The target is a fibronectin-binding protein from Paracoccaceae, possibly a single domain of it: MDKFRRGMLVALAALPLVQGAQAQGVGLSGAYVAYGLNPDGSAYQGDVTIIHAGQSVAMTWRIGNDTYRGEGTLEGRVLSVNWGDGQPVIYVVMPNGALHGTWADGTALEKLVPD

The starting design is an antibody Fv with a heavy chain (HC) and a light chain (LC): VH: EVQLVQSGAEVKKPGASVKVSCKASGYTITNQFTYWVRQAPGQGLEWIGEIETIKGWTNFNEKFKSRATLTVDTSTSTAYLELSSLRSEDTAVYYCARFPFENYWGQGTLVTVSS VL: DIQMTQSPSSLSASVGDRVTITCKASQNVYSWLAWFQQKPGKAPKGLIYSASKLYSGVPSRFSGSGSGTDFTLTISSLQPEDFATYYCQQHRYVPYTFGQGTKVEIK

Structure prediction before any mutation:
């Protein structure tokens, strides 16, 4: 049975403000493992933390010896994160809590799996 | 209302250590960055470092990295800055703040280092 | 370290004046720039984050603009409670450095 349909009926019919309140502060927050493909197809792996408050998201990546910061906005299931010079990372929030994303103008991929 | 309440003023001798606490009330400190800033008498603001509560990751101004320790006790919603090997130039008001989406600062803790 | 340079270091103004403070970064910090207000004996208070976004509860007479290396804080009509010292801070690259401050005094 589709959990999304049952959850959406509660959120859609009775509790739109409750769904917003339920999402505040803790929806995506937590630790993740990143599995990525660079534009040239080479793989990388790293650790990620996400802080999520309302629609706002702050992210930290630690990949090898490098640390990256990002700030972004969640609208629906789409998370857009500005992490510096140029194109944002765009993720889709999956039903299982993973984030599937792309960066470098769609030429690179990154999956975040809850730790 | 979120409040950050810091521990009281301290007087220390050169070479000692100080531990400043920053207790969040009204919210849990989880899923947040806490950053620490100091201000010497008559001077501007200087960023010391930050800690996030998910992985306990820290970043420091290199000036303080060898002497500063940041910790968080999530059960009490309290962040701590410990600064060791104090010198007279460490005399300052020390502030905690939440970063980047919140507008909350602690009231400040005066640490005086004198012979 | 990225040096943040504010101009002017101080200014005198009257209630109702338009006040403009600039902040220059020694390197590109994109939009990762915040503005703070501090009154004597008090903690700093955030005004602006991400160069132009107001923190909740900050009056709309405050505005921020700029990107890259050049940023501006504007107070459209100065109020008595706005006499304070203002700081910019970049938070793109560690350490997150502050400007030296701009003191706004009553004329």
């Amino acid at each position: 049975m589709d959990k999304f349909r049952r959850g959406m009926l509660v959120a859609l019919a009775a509790l739109p403000l409750v769904q917003g309140a339920q999402a505040q502060g803790v929806g995506l927050s937590g630790a993740y493992v990143a599995y990525g493909l660079n534009p040239d197809g080479s793989a990388y792996q790293g650790d990620v933390t996400i802080i999520h408050a309302g629609q706002s998201v702050a992210m930290t990546w630690r990949i090898g010896n490098d640390t990256y910061r990002g700030e972004g906005t969640l609208e629906g299931r789409v998370l857009s994160v500005n992490w510096g010079d140029g194109q944002p990372v765009i993720y889709v929030v999956m039903p299982n809590g993973a984030l599937h994303g792309t960066w470098a103008d769609g030429t690179a991929l990154e999956k975040l799996v809850p730790d | 209302e979120v409040q950050l309440v810091q521990s009281g003023a301290e007087v220390k001798k050169p070479g000692a250590s100080v531990k400043v606490s920053c207790k969040a009330s009204g919210y849990t400190i989880t899923n947040q960055f806490t950053y620490w800033v100091r201000q010497a008498p008559g001077q501007g603001l200087e960023w010391i470092g930050e800690i996030e509560t998910i992985k306990g990751w820290t970043n420091f101004n290199e000036k303080f990295k060898s002497r500063a320790t940041l910790t968080v006790d999530t059960s009490t919603s309290t962040a701590y800055l410990e600064l060791s090997s104090l010198r007279s130039e460490d005399t300052a008001v020390y502030y905690c703040a939440r970063f980047p989406f919140e507008n909350y600062w602690g009231q400040g803790t005066l640490v005086t280092v004198s012979s | 370290d990225i040096q943040m340079t504010q101009s002017p270091s101080s200014l005198s103004a009257s209630v109702g004046d338009r006040v403009t403070i600039t902040c220059k970064a020694s390197q590109n910090v994109y939009s990762w720039l915040a503005w703070f207000q501090q009154k004597p004996g008090k903690a700093p208070k955030g005004l602006i984050y991400s160069a132009s976004k107001l923190y909740s509860g900050v009056p709309s007479r405050f505005s921020g603009s700029g990107s890259g290396t050049d940023f501006t804080l504007t107070i459209s009509s100065l109020q008595p409670e706005d006499f304070a010292t203002y700081y910019c801070q970049q938070h793109r690259y560690v350490p997150y450095t502050f400007g030296q401050g701009t003191k706004v005094e009553i004329k």

The site lies mostly on the target's β-strands. The HC covers a patch that includes target Thr49, Ile51 and Ala58, and forms salt bridges with Arg69 and Asp115. The LC sits over target Gly70, Glu71 and the loop from Trp83 to Asp85. Residues are numbered sequentially along each chain, not by an antibody scheme.

All structures and outcomes here are model predictions, and none has been checked by experiment. Each round edits the working design, the best one so far, and is compared with it.

Round 1 tries HC p.Trp57Leu. This CDR-H2 tryptophan lies across target Asp47, Val48, Thr49, Thr60 and Arg62. Predicted affinity falls sharply, and the edit is dropped. The variant cannot be placed on the target with confidence. A broad indole can span neighboring strands, and leucine probably covers too little of that surface.

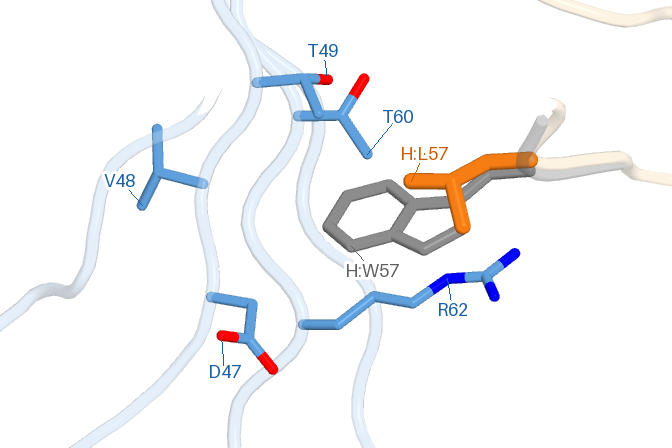
HC p.Trp57Leu laid onto the earlier pose near target Asp47, Thr49, Thr60 and Arg62, with the old side chain gray, the new one orange and target residues blue. In every panel, a dashed line is a polar contact in that particular model; the text goes by what most predictions agree on, which may be fewer bonds.

Round 2 combines HC p.Ile54Phe + LC p.Tyr30Asn. HC Ile54 rests on target Gly30, Ala31 and Thr49, and LC Tyr30 on Gly84 and Asp85. Computed binding is about level, so neither edit is kept. In a shifted pose, the phenylalanine gains target Ser29 and Ile51 but leaves Ala31, while the asparagine only grazes Gly84. The edits may offset each other, or both may be neutral.

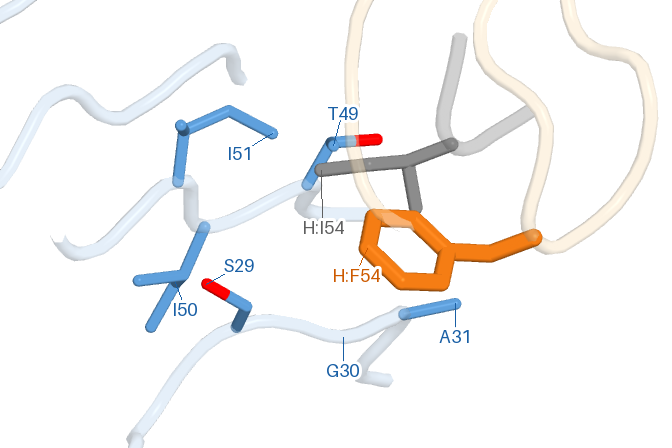
HC p.Ile54Phe beside target Ser29, Gly30, Ala31, Thr49 and Ile51.

Round 3 brings LC p.Trp32Phe + LC p.His91Tyr. LC Trp32 lies against target Gly70 and Glu71, and LC His91 just brushes Glu71. The pair is computed to be favorable and enters the working design. The pose adjusts: LC Phe32 keeps the old contacts and adds target Trp83, while LC Tyr91 packs against Glu71 and hydrogen-bonds to it. LC Ser31 also gains a hydrogen bond to target Asn82. Tyrosine's longer reach and the smaller ring beside it may both help, but their shares cannot be separated.

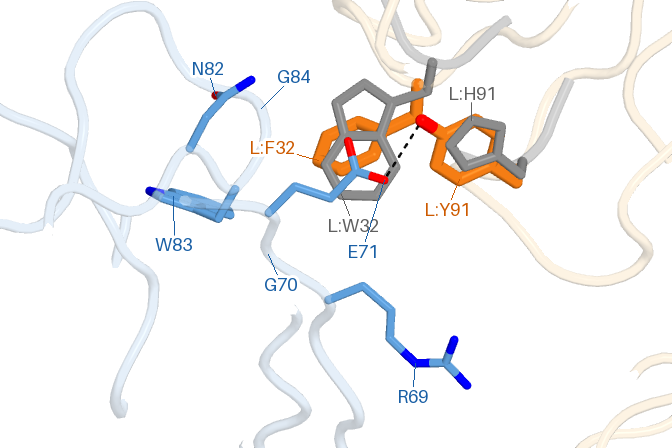
LC p.Trp32Phe + LC p.His91Tyr near target Gly70, Glu71, Asn82 and Trp83.

Round 4 tests LC p.Phe32Thr, replacing the ring that meets target Gly70, Glu71 and Trp83. The result is a large predicted loss, and phenylalanine stays. No reliable pose emerges. Glycine leaves the backbone exposed for a flat ring to lie on, and a short, branched threonine is unlikely to fill that space.

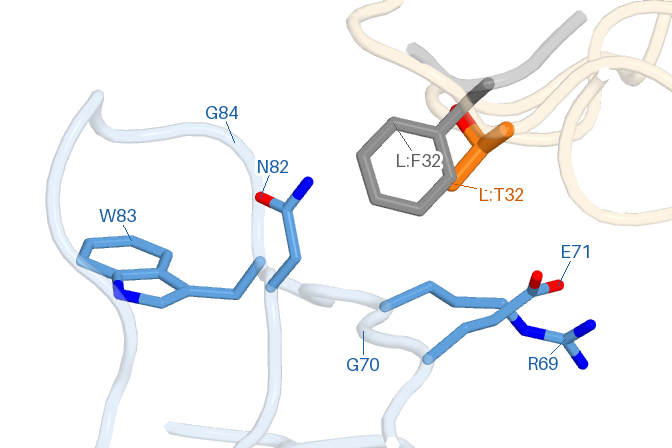
LC p.Phe32Thr near target Gly70, Glu71 and Trp83.

Round 5 makes HC p.Trp57Thr, at the tryptophan spanning target Asp47 to Thr49, Thr60 and Arg62. The variant is far inferior by the score and is set aside. Threonine touches only Arg62, and the pose moves. HC Ile54 and Lys55 lose target Thr49, and the backbone hydrogen bond from HC Thr58 to target Arg62 disappears. Taken with the leucine result, this suggests that the indole seats the whole loop.

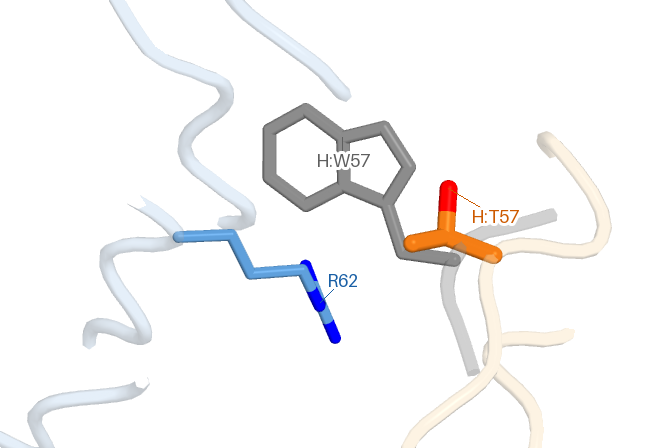
HC p.Trp57Thr beside target Arg62, with the old binder laid onto the new pose.

Round 6 joins LC p.Ser50Ala + LC p.Lys53Met + LC p.Tyr91Trp. LC Ser50 and Tyr91 both hydrogen-bond to target Glu71, while LC Lys53 skims Thr73. Computed binding goes down steeply, and the set is discarded. The model finds no trustworthy pose. Removing both hydroxyls may leave the carboxylate short of partners, or the tryptophan may be too bulky, but no single edit can be blamed.

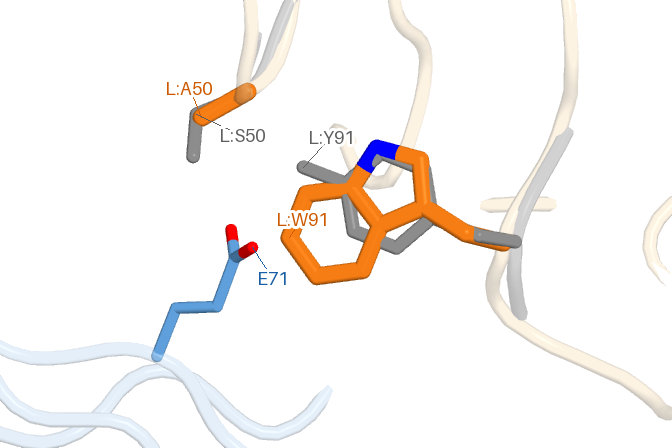
LC p.Tyr91Trp + LC p.Ser50Ala laid onto the earlier pose beside target Glu71.

Round 7 introduces HC p.Phe101Met in CDR-H3, where the ring contacts target Ser56, Val57, Ala58 and Glu71. Predicted affinity holds steady, and the edit is not adopted. Methionine keeps the stretch from Ser56 to Ala58 but lets go of Glu71. This spot seems to need hydrophobic bulk more than aromaticity.

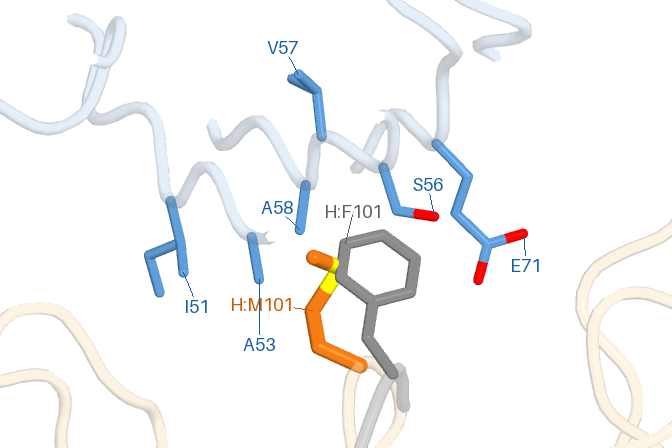
HC p.Phe101Met near target Ser56, Val57, Ala58 and Glu71.

Round 8 examines HC p.Phe33Ile. The CDR-H1 phenylalanine leans on target Ile51 and Arg69. Predicted affinity rises, and isoleucine is carried forward. It retains Ile51 and gives up Arg69, while HC Pro100 now reaches target Ala58. A compact aliphatic side chain suits an isoleucine partner and may leave room for CDR-H3 to settle closer.

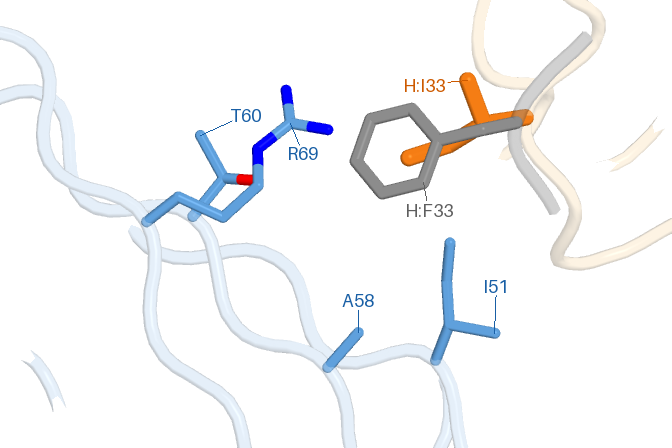
HC p.Phe33Ile near target Ile51, Ala58, Thr60 and Arg69.

Round 9 applies LC p.Tyr93Ile to a CDR-L3 residue with no stable target contact. The edit is computed to be neutral and is left out. Isoleucine does not engage the target either, as fits a position outside the binding surface.

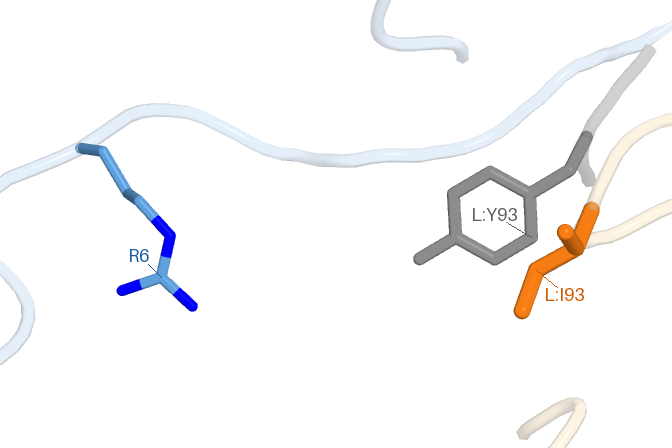
LC p.Tyr93Ile with target Arg6.

Round 10 tries LC p.Tyr30Lys, where the tyrosine now rests on target Gly84. Computed binding goes down, so tyrosine remains. Lysine still packs against Gly84 and even hydrogen-bonds to its backbone, so the contacts alone do not explain the loss. A flexible, charged chain may pay more in lost freedom and hydration than the bond returns.

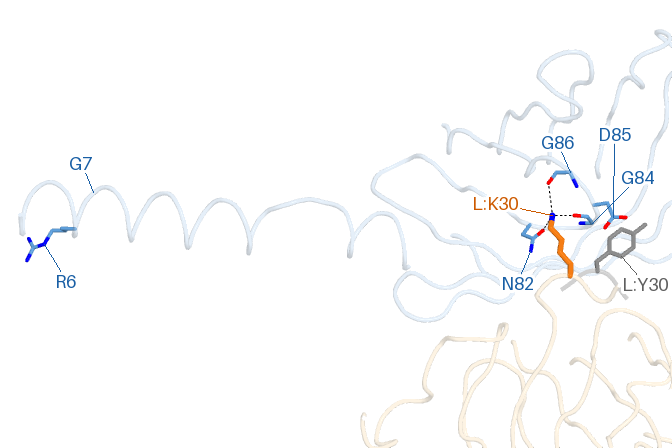
LC p.Tyr30Lys near target Asn82, Gly84 and Asp85.

Round 11 turns to LC p.Ser50Gly, at a serine that hydrogen-bonds to target Glu71. The variant is on par by the score, and the working design is unchanged. Glycine makes only glancing contact with Glu71. The serine's bond therefore looks dispensable, at least while LC Tyr91 is present, and its loss alone probably does not account for round 6.

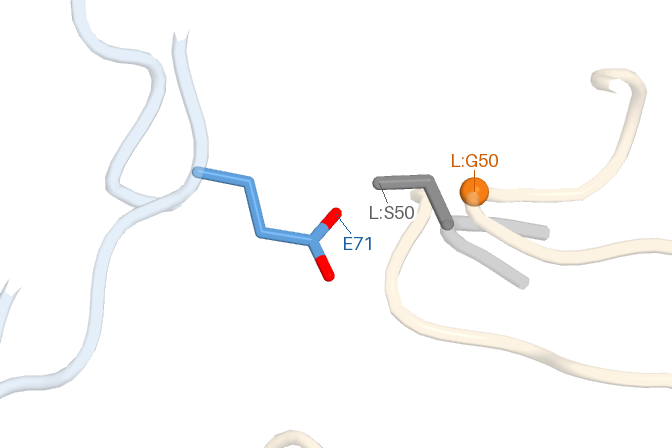
LC p.Ser50Gly beside target Glu71.

Round 12 puts LC p.Tyr30Arg in place of the ring lying on target Gly84. The edit is computed to be strongly unfavorable and is rejected. Arginine packs on Gly84, hydrogen-bonds to its backbone and forms a salt bridge with Asp85, but the pose shifts. Exposed salt bridges often contribute little, and this one may come at the expense of fit elsewhere. As with lysine, extra polar contacts do not ensure a better prediction.

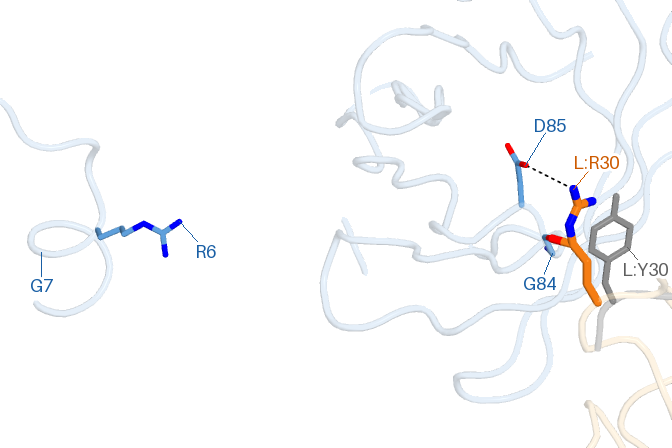
LC p.Tyr30Arg near target Arg6, Gly84 and Asp85.

Round 13 makes HC p.Thr34Val, at a CDR-H1 position without lasting target contact. This gives a predicted gain, and valine joins the working design. It makes no steady contact either, and HC Pro100 loses target Ala58, so the interface offers no explanation. Swapping a hydroxyl for a methyl might improve packing within the antibody.

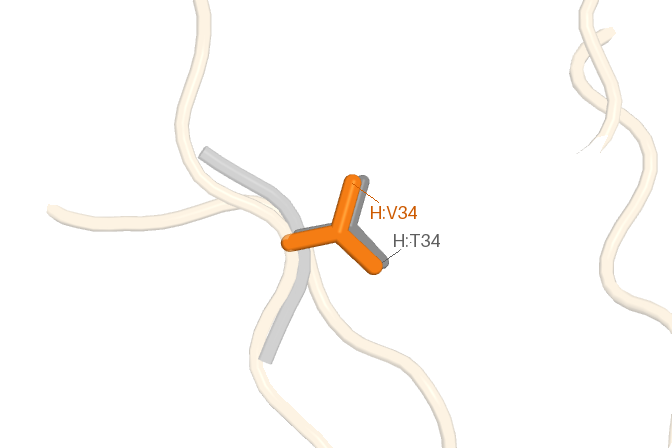
HC p.Thr34Val, with no target residue close enough to be drawn.

Round 14 tests LC p.Arg92Leu. The arginine hydrogen-bonds to the backbone of target Trp83. Computed binding hardly moves, and arginine is retained. Leucine packs against target Gly84 instead. LC Tyr30 gains a hydrogen bond to the Gly84 backbone, and LC Phe32 meets target Asn82 as LC Ser31 loses its bond there. These exchanges appear to cancel.

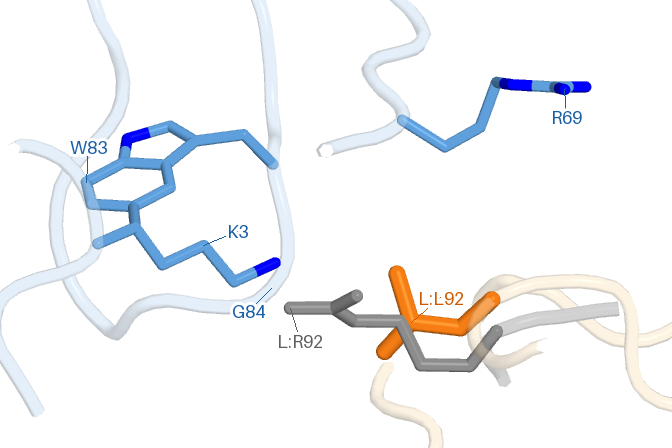
LC p.Arg92Leu near target Arg69, Trp83 and Gly84.

Round 15 applies LC p.Phe32Thr to the updated working design, where the ring still touches target Gly70, Glu71 and Trp83. Predicted affinity drops a long way, and the edit is again discarded. In the shifted pose, threonine has no stable target contact, and LC Ser31 loses its bond to target Asn82. A new bond from LC Tyr30 to the target's Gly84 backbone evidently cannot replace the ring's packing.

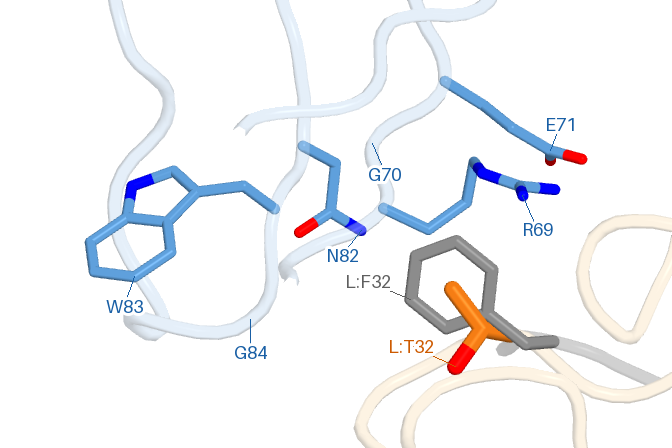
LC p.Phe32Thr near target Gly70, Glu71, Asn82 and Trp83.

Round 16 pairs HC p.Ile33Leu + LC p.Tyr30Leu. HC Ile33 sits against target Ile51, and LC Tyr30 against Gly84 and Asp85. The pair is inferior by the score and is not kept. HC Leu33 scarcely reaches Ile51, and LC Leu30 holds only Gly84. LC Arg92 gains a salt bridge with target Asp85, but LC Phe32 loses Trp83 and LC Ser31 loses its bond to Asn82. Looser packing on either chain could be responsible.

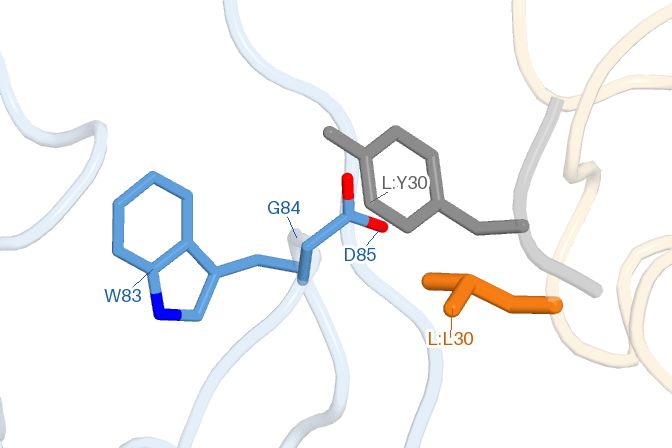
LC p.Tyr30Leu near target Trp83, Gly84 and Asp85.

Round 17 combines LC p.Tyr30Ile + LC p.Phe32Leu + LC p.Tyr91Phe. LC Tyr30 covers target Gly84 and Asp85, LC Phe32 meets Gly70, Glu71 and Trp83, and LC Tyr91 hydrogen-bonds to Glu71. The outcome is a predicted loss, so the working design stands. The isoleucine packs along target Asn82 to Gly84, the leucine meets Arg69 and Glu71, and the new phenylalanine merely grazes Arg69. Losing the hydroxyl at Glu71 and the ring over Gly70 are plausible causes, though neither is isolated.

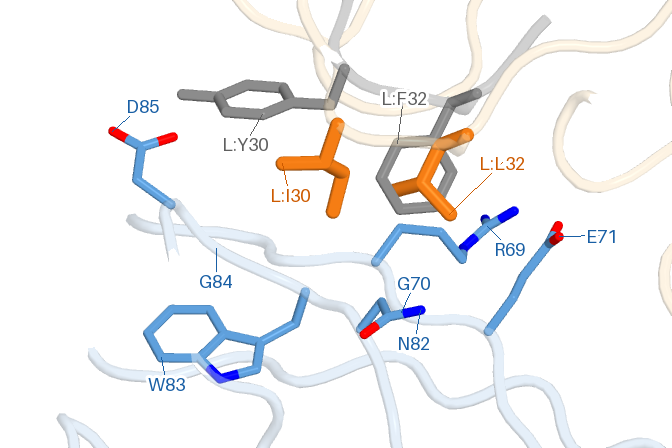
LC p.Phe32Leu + LC p.Tyr30Ile near target Arg69, Glu71, Trp83 and Gly84.

Round 18 brings HC p.Gln32Ala + HC p.Glu52Asn + LC p.Val94Asn. HC Gln32 lightly touches target Ile51, HC Glu52 brushes Thr49, and LC Val94 has no steady contact. Computed binding goes up, and all three edits are kept. HC Asn52 packs against target Thr49 and hydrogen-bonds to it, while the other two positions stay peripheral. HC Pro100 regains target Ala58, and HC Phe101 reaches Ile51. A neutral amide may be easier to bury beside threonine than a carboxylate, but the credit belongs to the set.

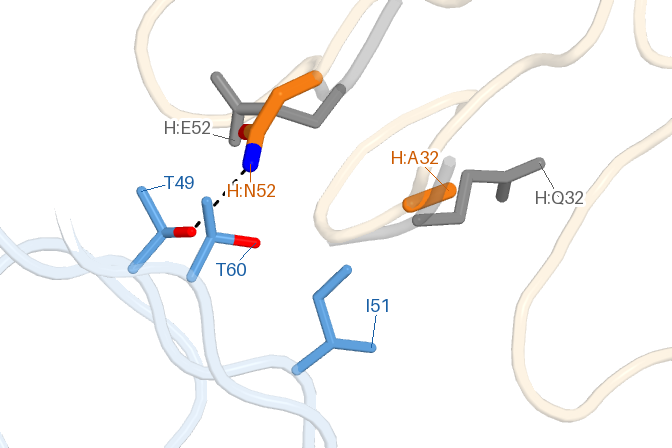
HC p.Glu52Asn + HC p.Gln32Ala near target Thr49, Ile51 and Thr60.

The best design overall comes from round 18. It carries HC p.Gln32Ala + p.Phe33Ile + p.Thr34Val + p.Glu52Asn and LC p.Trp32Phe + p.His91Tyr + p.Val94Asn. It is far superior to the start by the score, and its interface is modelled with confidence.

Its sequence is: VH: EVQLVQSGAEVKKPGASVKVSCKASGYTITNAIVYWVRQAPGQGLEWIGEINTIKGWTNFNEKFKSRATLTVDTSTSTAYLELSSLRSEDTAVYYCARFPFENYWGQGTLVTVSS VL: DIQMTQSPSSLSASVGDRVTITCKASQNVYSFLAWFQQKPGKAPKGLIYSASKLYSGVPSRFSGSGSGTDFTLTISSLQPEDFATYYCQQYRYNPYTFGQGTKVEIK

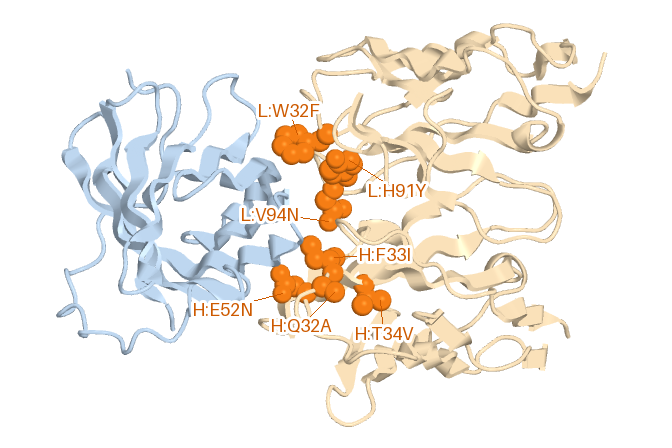
The final complex, with the target pale blue, the binder pale orange and side chains that differ from the start as orange spheres.

The predictions favor aromatic anchors on this target's strands: tryptophan at HC 57, spanning target Thr49, Thr60 and Arg62, and phenylalanine at LC 32, over Gly70, Glu71 and Trp83. Around target Ile51 and Ala58 they favor snug hydrophobic packing, with isoleucine at HC 33 and phenylalanine or methionine at HC 101, plus valine at HC 34 away from the interface. Neutral hydrogen-bonding side chains appear to suit target Glu71 and Thr49, namely tyrosine at LC 91 and asparagine at HC 52, though both arrived with other edits. The salt bridges from HC Glu50 to target Arg69 and from HC Lys55 to Asp115 persist but were never varied. LC 50, 92 and 93 each tolerate the single edit tried alone there.

The changes to avoid, by these predictions, are shrinking HC Trp57, cutting LC Phe32 down to threonine, and putting a long, positively charged side chain at LC 30, even where it offers a new hydrogen bond or salt bridge.